# A minibinder against Cas2

The target was the CRISPR-associated endoribonuclease Cas2 from Betaproteobacteria.

Target sequence: MSSLVVLAYDIADDRRRRRAARLCEQRMMRVQESVFEAWLTPAELQRLLDNLHAEIDPHADQIRAYTLNLRDFGRRQVLGAMPAAAPVEDYYLC

Starting binder sequence: MRIVSKNLIRYKDDGEESIYVNFILAEDDDPEVLLPLGVSFLFEKQEDGEWKLISTPINGPEPNISEEELKKLLDIAEKLVKEAVQ

Backbone model:
Amino acid sequence: MSSLVVLAYDIADDRRRRRAARLCEQRMMRVQESVFEAWLTPAELQRLLDNLHAEIDPHADQIRAYTLNLRDFGRRQVLGAMPAAAPVEDYYLC
Amino acid sequence: MRIVSKNLIRYKDDGEESIYVNFILAEDDDPEVLLPLGVSFLFEKQEDGEWKLISTPINGPEPNISEEELKKLLDIAEKLVKEAVQ
């Protein structure tokens, strides 16, 4: 069973941060500089966290992962539009 | 499927430049976005200054998107990248 996961990290070292980003990018969408979102099973999340743990320095770095149901995710509020300030429109892909 | 949201994130890290174009999709008859599908296009800036598509992660509880739909999204993503770097 998949849940929506929001993962955020605070990693100062450039090399460790790039490695963490590469791990997250395999399964997740990057939505902010250090924030990723994806539907993950508990097993997928645990594998990702184990891999991330091997890359970070536990005395300097921090990672947080939040598991949300769809209702709570749908209630999120987003400020700051796309850089071009273009209107958001529904598109149909048939 | 319909595009529920899209965003573009430009990121620089130690001389490497990347652009992520993210789409959240829903079924045409899903007004509440109950089973969202995420499609991301990752572009990296090359030595010649051109932006190259590196990967297209697809994520959702039951991801199901055709190659035709992906091509349409890619066309949109490439246009957004051109606008962002201009």

All structures and outcomes here were computed predictions, and none was measured in a lab.

## The surfaces around target W39 and R17

With N59T, in the binder's fourth strand, predicted binding came out far stronger than for the starting design. N59 had rested against target A38 and W39 and hydrogen-bonded to the W39 backbone. Threonine kept all of this and also reached target M29. Its branched side chain suits a strand and carries a methyl group, which probably fitted this nonpolar patch while preserving the hydrogen bond. The variant became the running best.

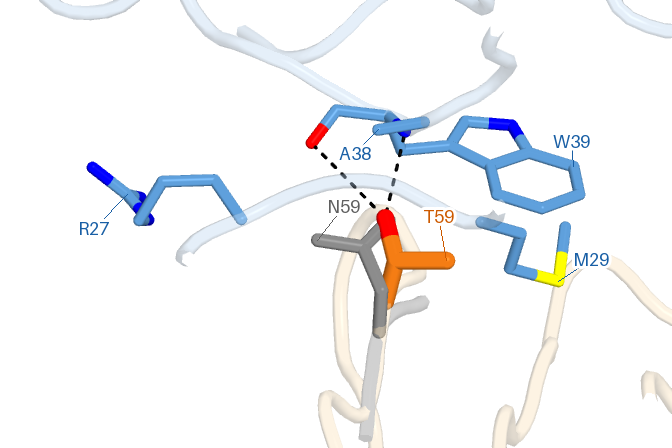
N59T near target R27, M29, A38 and W39, with the old side chain in gray, the new one in orange and target residues in blue. Dashes in these pictures mark polar contacts in a single prediction; some don't hold up in repeat predictions, and the text doesn't count them.

Applied to this binder, the loop swap P36L was predicted to be detrimental to binding. The proline had lain against target W39 and L70, whereas leucine found no lasting contact. Hydrophobicity alone was evidently not enough, and the proline ring may have held the loop in a shape that met these residues. P36 stayed.

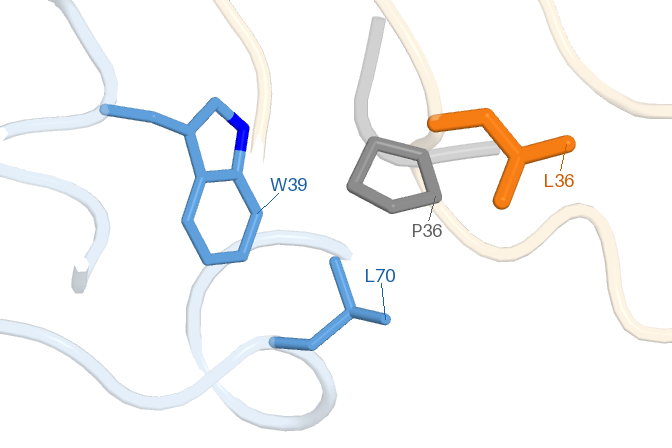
P36L with target W39 and L70.

With D13L applied in the first strand, binding was presumably much reduced. Binder D13 had formed a salt bridge with target R17, although it also sat near the like charge of target D14. With leucine, the complex could not be modelled with confidence. The salt bridge probably outweighed the repulsion, and a greasy side chain was a poor match for such charged surroundings. The swap was dropped.

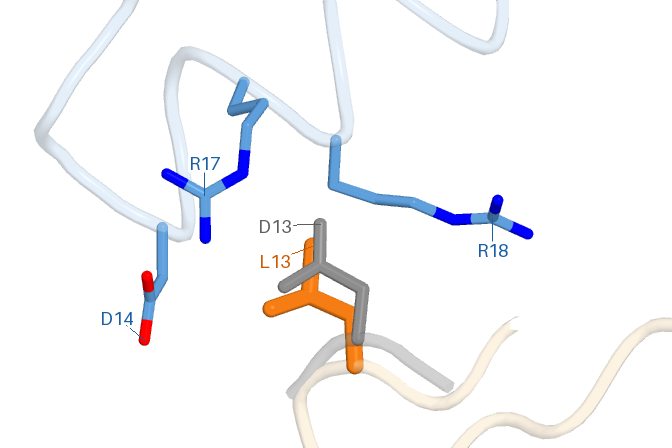
D13L with target D14, R17 and R18.

When P36V was made, the binder was expected to bind worse than the running best. Valine is closer to proline in size, yet it too lost hold of target W39 and L70. Similar results from two nonpolar replacements suggested that proline's shape or backbone constraint was what mattered, and P36 was again retained.

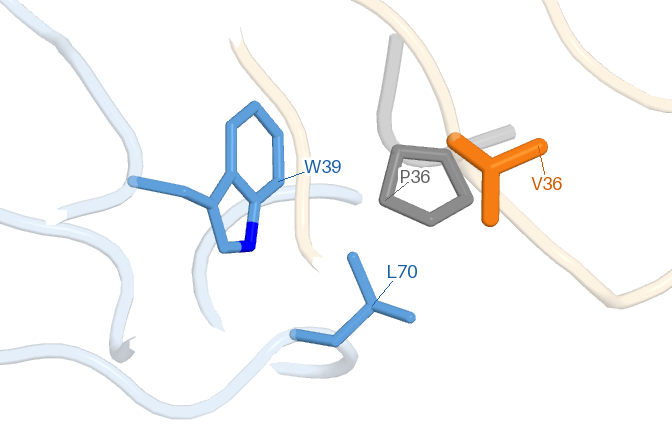
P36V with target W39 and L70.

## The binder's first three strands

With S5L, in the first strand, predicted binding came out far weaker than for the running best. Serine had only grazed target R76, while leucine lay against target A84 and V88 in a shifted pose. Binder K6 gained a salt bridge with target E37 but also approached the positive R76, and binder D14 moved against target D14. Meanwhile, binder D14 lost its salt bridge with target R18, and binder T59 no longer packed against target W39. The new hydrophobic contact seemed to come at the expense of better ones elsewhere, and S5 was kept.

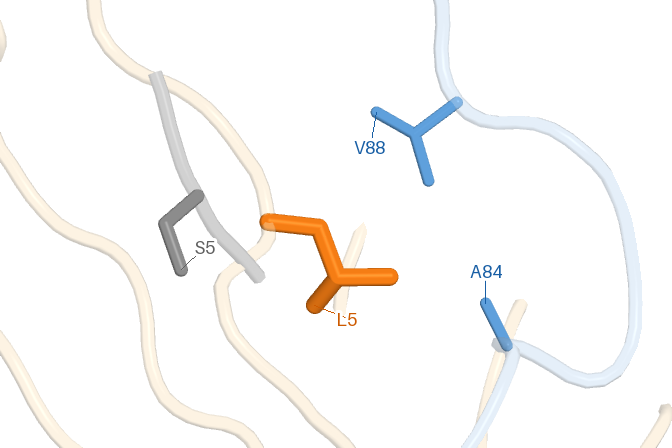
S5L with target A84 and V88, the old binder laid onto the new pose.

Applied to the second strand, N22S was predicted to be highly detrimental to binding. Asparagine had both touched target M29 and hydrogen-bonded to the backbone of target R30. The serine variant gave no reliable binding mode. Serine can form hydrogen bonds too, but it was probably too short to do both jobs, so N22 remained.

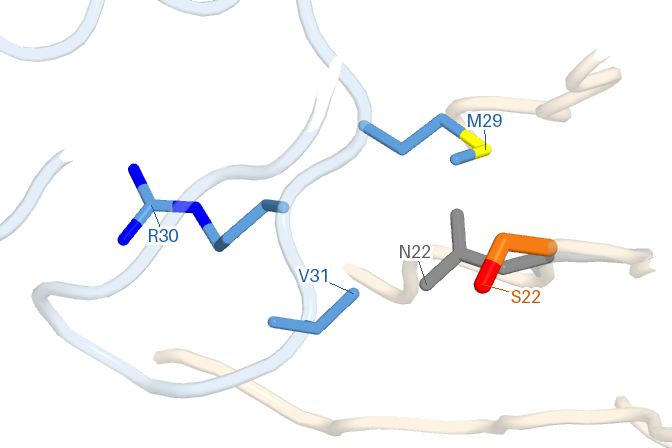
N22S with target M29, R30 and V31.

With L42Y in the third strand and G60V in a loop applied together, binding was presumably greatly reduced. L42 had only brushed target E25, and G60 had made marginal contact with target S2 and W39. The variant could not be placed on the target with confidence. Either larger side chain might have crowded the interface, or valine might have strained a loop that needed glycine's flexibility. The effects could not be separated, and both swaps were discarded.

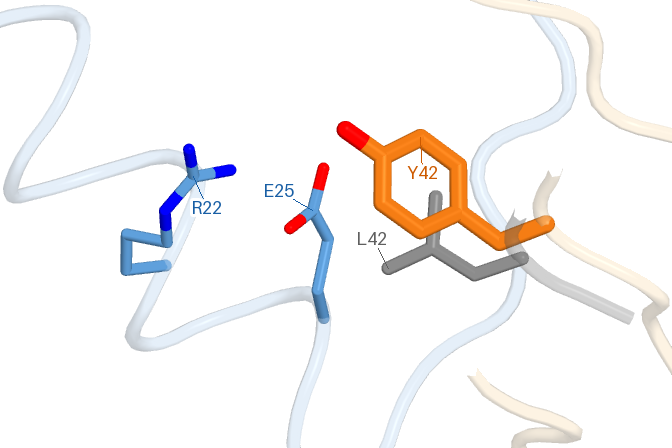
L42Y with target R22 and E25.

When I9L and D29F were made together, the binder was expected to bind better. In the first strand, I9 had contacted target V31, whereas leucine lay along target R30 and Q32. Leucine branches farther from the backbone, which may have suited the nonpolar stems of those side chains. Loop position 29 had no persistent target contact as either aspartate or phenylalanine, though nearby binder P36 gained one with target F73. Neither swap could be credited alone, and both entered the running best.

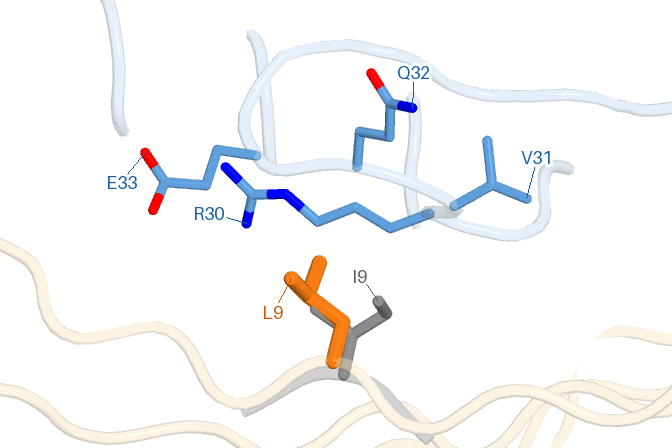
I9L with target R30, V31, Q32 and E33.

With L8D and L9I, neighbors in the first strand, predicted binding came out far weaker than for the running best. L8 had nestled against target M82, which aspartate scarcely reached, and isoleucine at position 9 returned from target R30 and Q32 to V31. Binder N7 picked up contact with M82, among other small gains, but binder L80 lost it and binder I24 left target F73. A charge beside methionine was a plausible liability, although the simultaneous reversion prevented a firm assignment. Both leucines were kept.

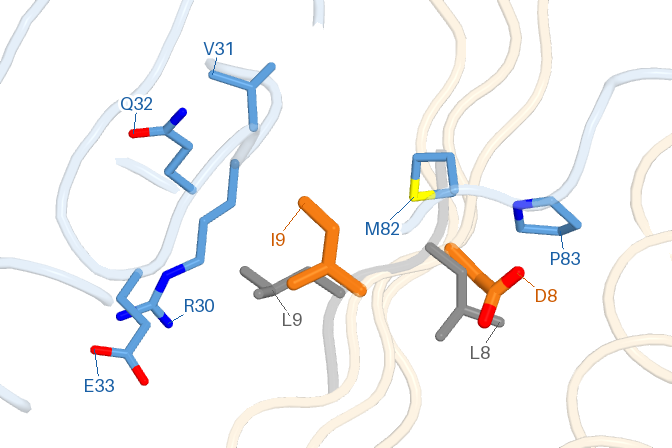
L8D and L9I with target R30, V31, Q32, E33, M82 and P83.

## The W39 patch and the edges of the interface

Applied to the fourth strand, T59Y was predicted to be strongly detrimental to binding. Tyrosine hydrogen-bonded to the backbones of target E25 and M28 and lay across R27, M28 and M29, but it gave up threonine's contacts with A38 and W39. Binder P36 also lost target L70 and F73, while binder L34 took up L70 and binder L9 gained target V31. The ring was probably too large for the spot that asparagine and threonine had occupied, and its new contacts did not compensate. T59 stayed.

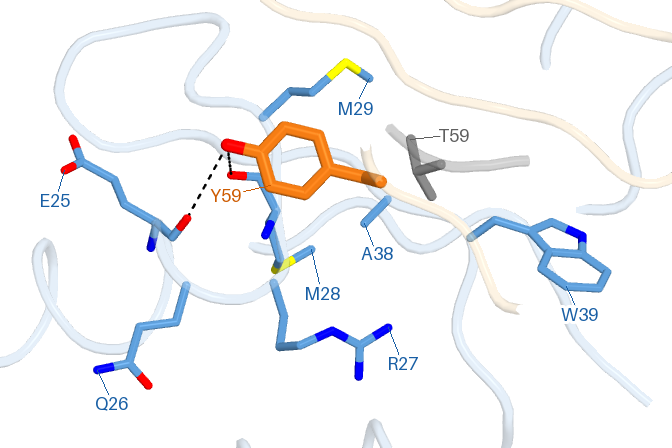
T59Y with target E25, Q26, R27, M28, M29, A38 and W39.

With R2M applied at the start of the first strand, binding was presumably maintained. Arginine had leaned on target Y92, and methionine leaned on target P87 instead. Binder F29 and P31 also gained contacts with target A85 and G74, respectively. This edge seemed to accept either long, flexible side chain, and the running best kept R2.

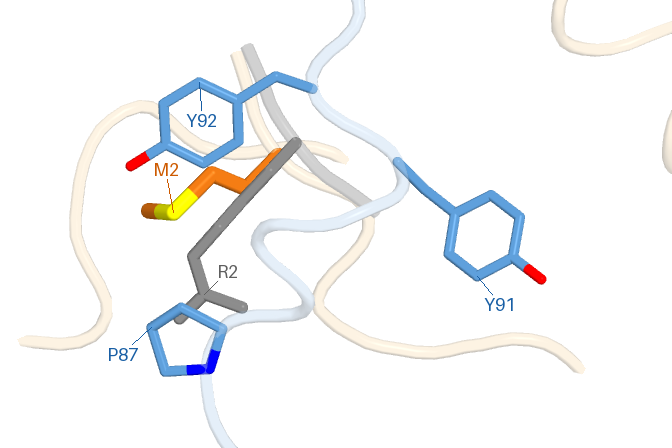
R2M with target P87, Y91 and Y92.

When the loop swap L34K was made, the binder was expected to bind about equally well. Both side chains only skimmed target L70, so there was probably little packing to lose. A salt bridge appeared between binder K6 and target E89 without a clear predicted benefit, and the swap was not carried forward.

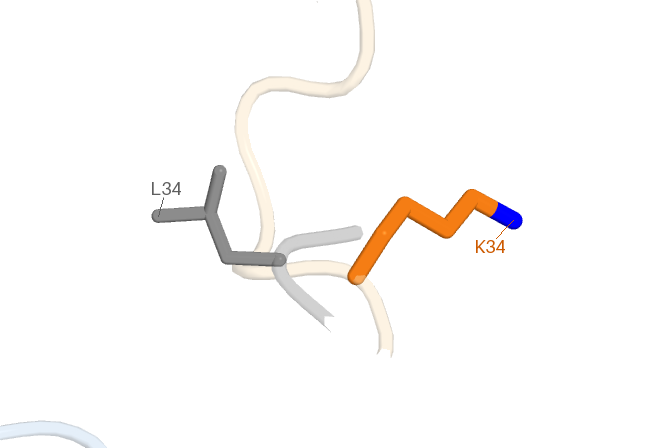
L34K, with no target residue close enough to be drawn.

With Y11Q, in the first strand, predicted binding came out about equal to the running best. Glutamine lay against target R30 and E33 just as tyrosine had, suggesting that the aromatic ring was dispensable. Binder D13 gained contact with target R18 and a salt bridge with R30, and moved away from target D14. However, binder D14 approached that same aspartate, and binder L80 lost target M82. These changes may have balanced out, and Y11 was retained.

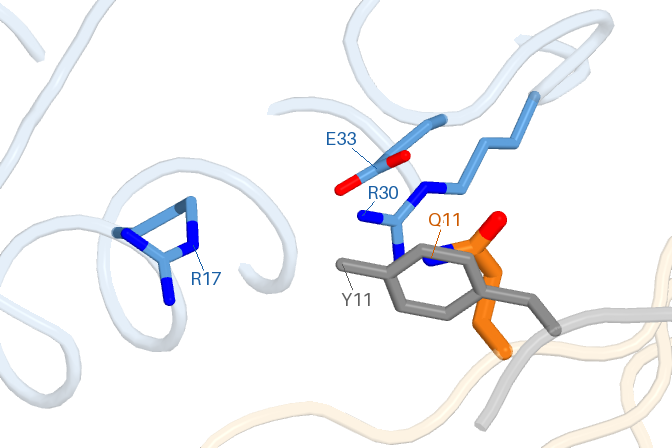
Y11Q with target R17, R30 and E33.

## The strands facing target R27 to R30

Applied together in the second strand, N22L and L25R were predicted to be severely detrimental to binding. No trustworthy arrangement of the complex emerged. Leucine at position 22 could not supply asparagine's side-chain hydrogen bond to the target R30 backbone, and arginine put a charge where L25 had met target L93. The result was consistent with N22S, but either swap could have been responsible, and neither was kept.

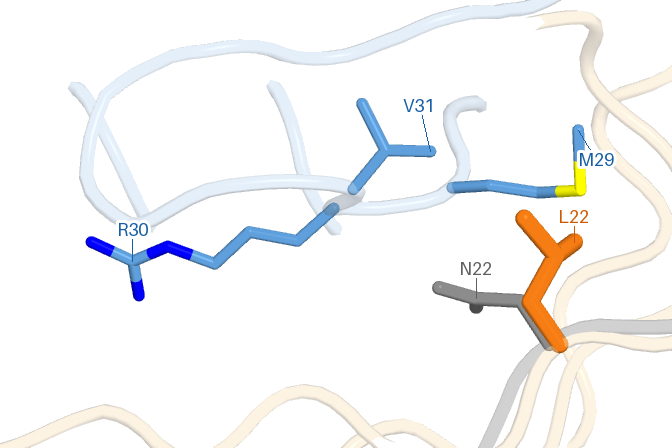
N22L with target M29, R30 and V31, the variant laid onto the earlier design's pose.

With F23M applied in the same strand, binding was presumably reduced. Both residues made only glancing contact with target M29, so the local contacts did not explain the result. Farther away, binder K72 lost its packing against target L93, and binder L80 against target M82. The phenylalanine may have helped position the helix carrying these two residues, and it was retained.

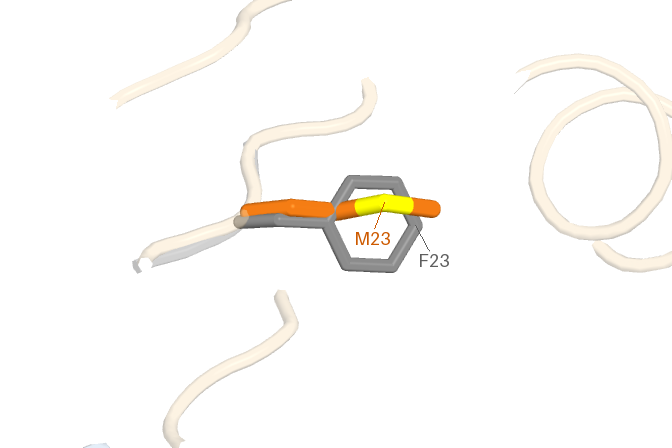
F23M, with no target residue close enough to be drawn.

When P57V was made in the fourth strand, the binder was expected to bind better. Proline had contacted target R27, and valine added M28. Valine also favors strands and restores the backbone NH that proline lacks, so it may have improved both the strand and its fit. This variant became the running best.

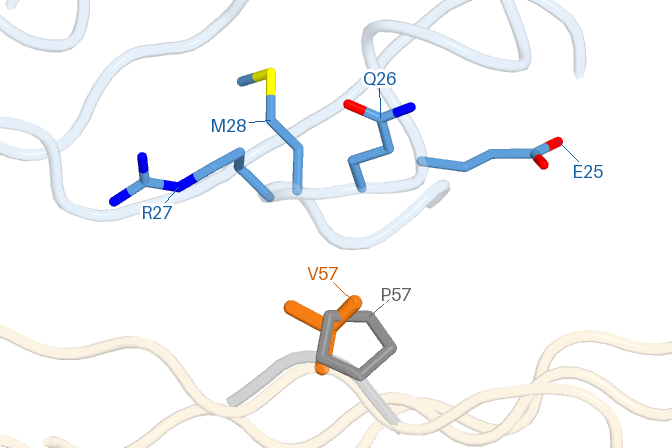
P57V with target E25, Q26, R27 and M28.

## What the Cas2 surface favors

The best design overall carried I9L, D29F, P57V and N59T. It had a confidently modelled interface and was predicted to bind far better than the starting design.

Final binder sequence: MRIVSKNLLRYKDDGEESIYVNFILAEDFDPEVLLPLGVSFLFEKQEDGEWKLISTVITGPEPNISEEELKKLLDIAEKLVKEAVQ

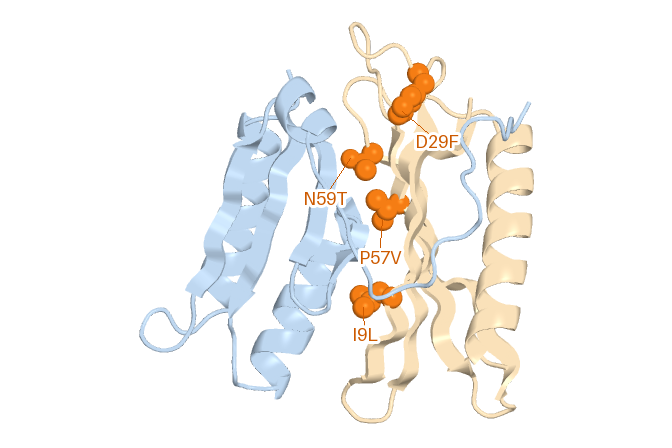
The whole final complex, with the target in pale blue, the binder in pale orange and side chains that differ from the start as orange spheres.

The predictions favored compact, branched side chains in the binder's fourth strand: threonine at 59 against target M29, A38 and W39, and valine at 57 against target R27 and M28. They favored proline at binder position 36, beside target W39, L70 and F73. Among polar contacts, they favored asparagine at 22 for the target R30 backbone and aspartate at 13 for target R17. Leucine at 8 against target M82 and leucine at 9 along target R30 and Q32 were also preferred, although these, like F29, were never tested alone.

Binder M1 and I3 paired with the backbone of target L93 and Y91 in both the starting and final models, but were never varied. Binder positions 2, 11 and 34 each tolerated the one alternative tried.

The predictions disfavored a bulky ring at binder position 59, leucine in place of S5 or D13, replacement of F23 with methionine, and joint enlargement of positions 42 and 60. Extra contacts were not enough in themselves: the favored designs added them while keeping the existing hold around target R30 and W39.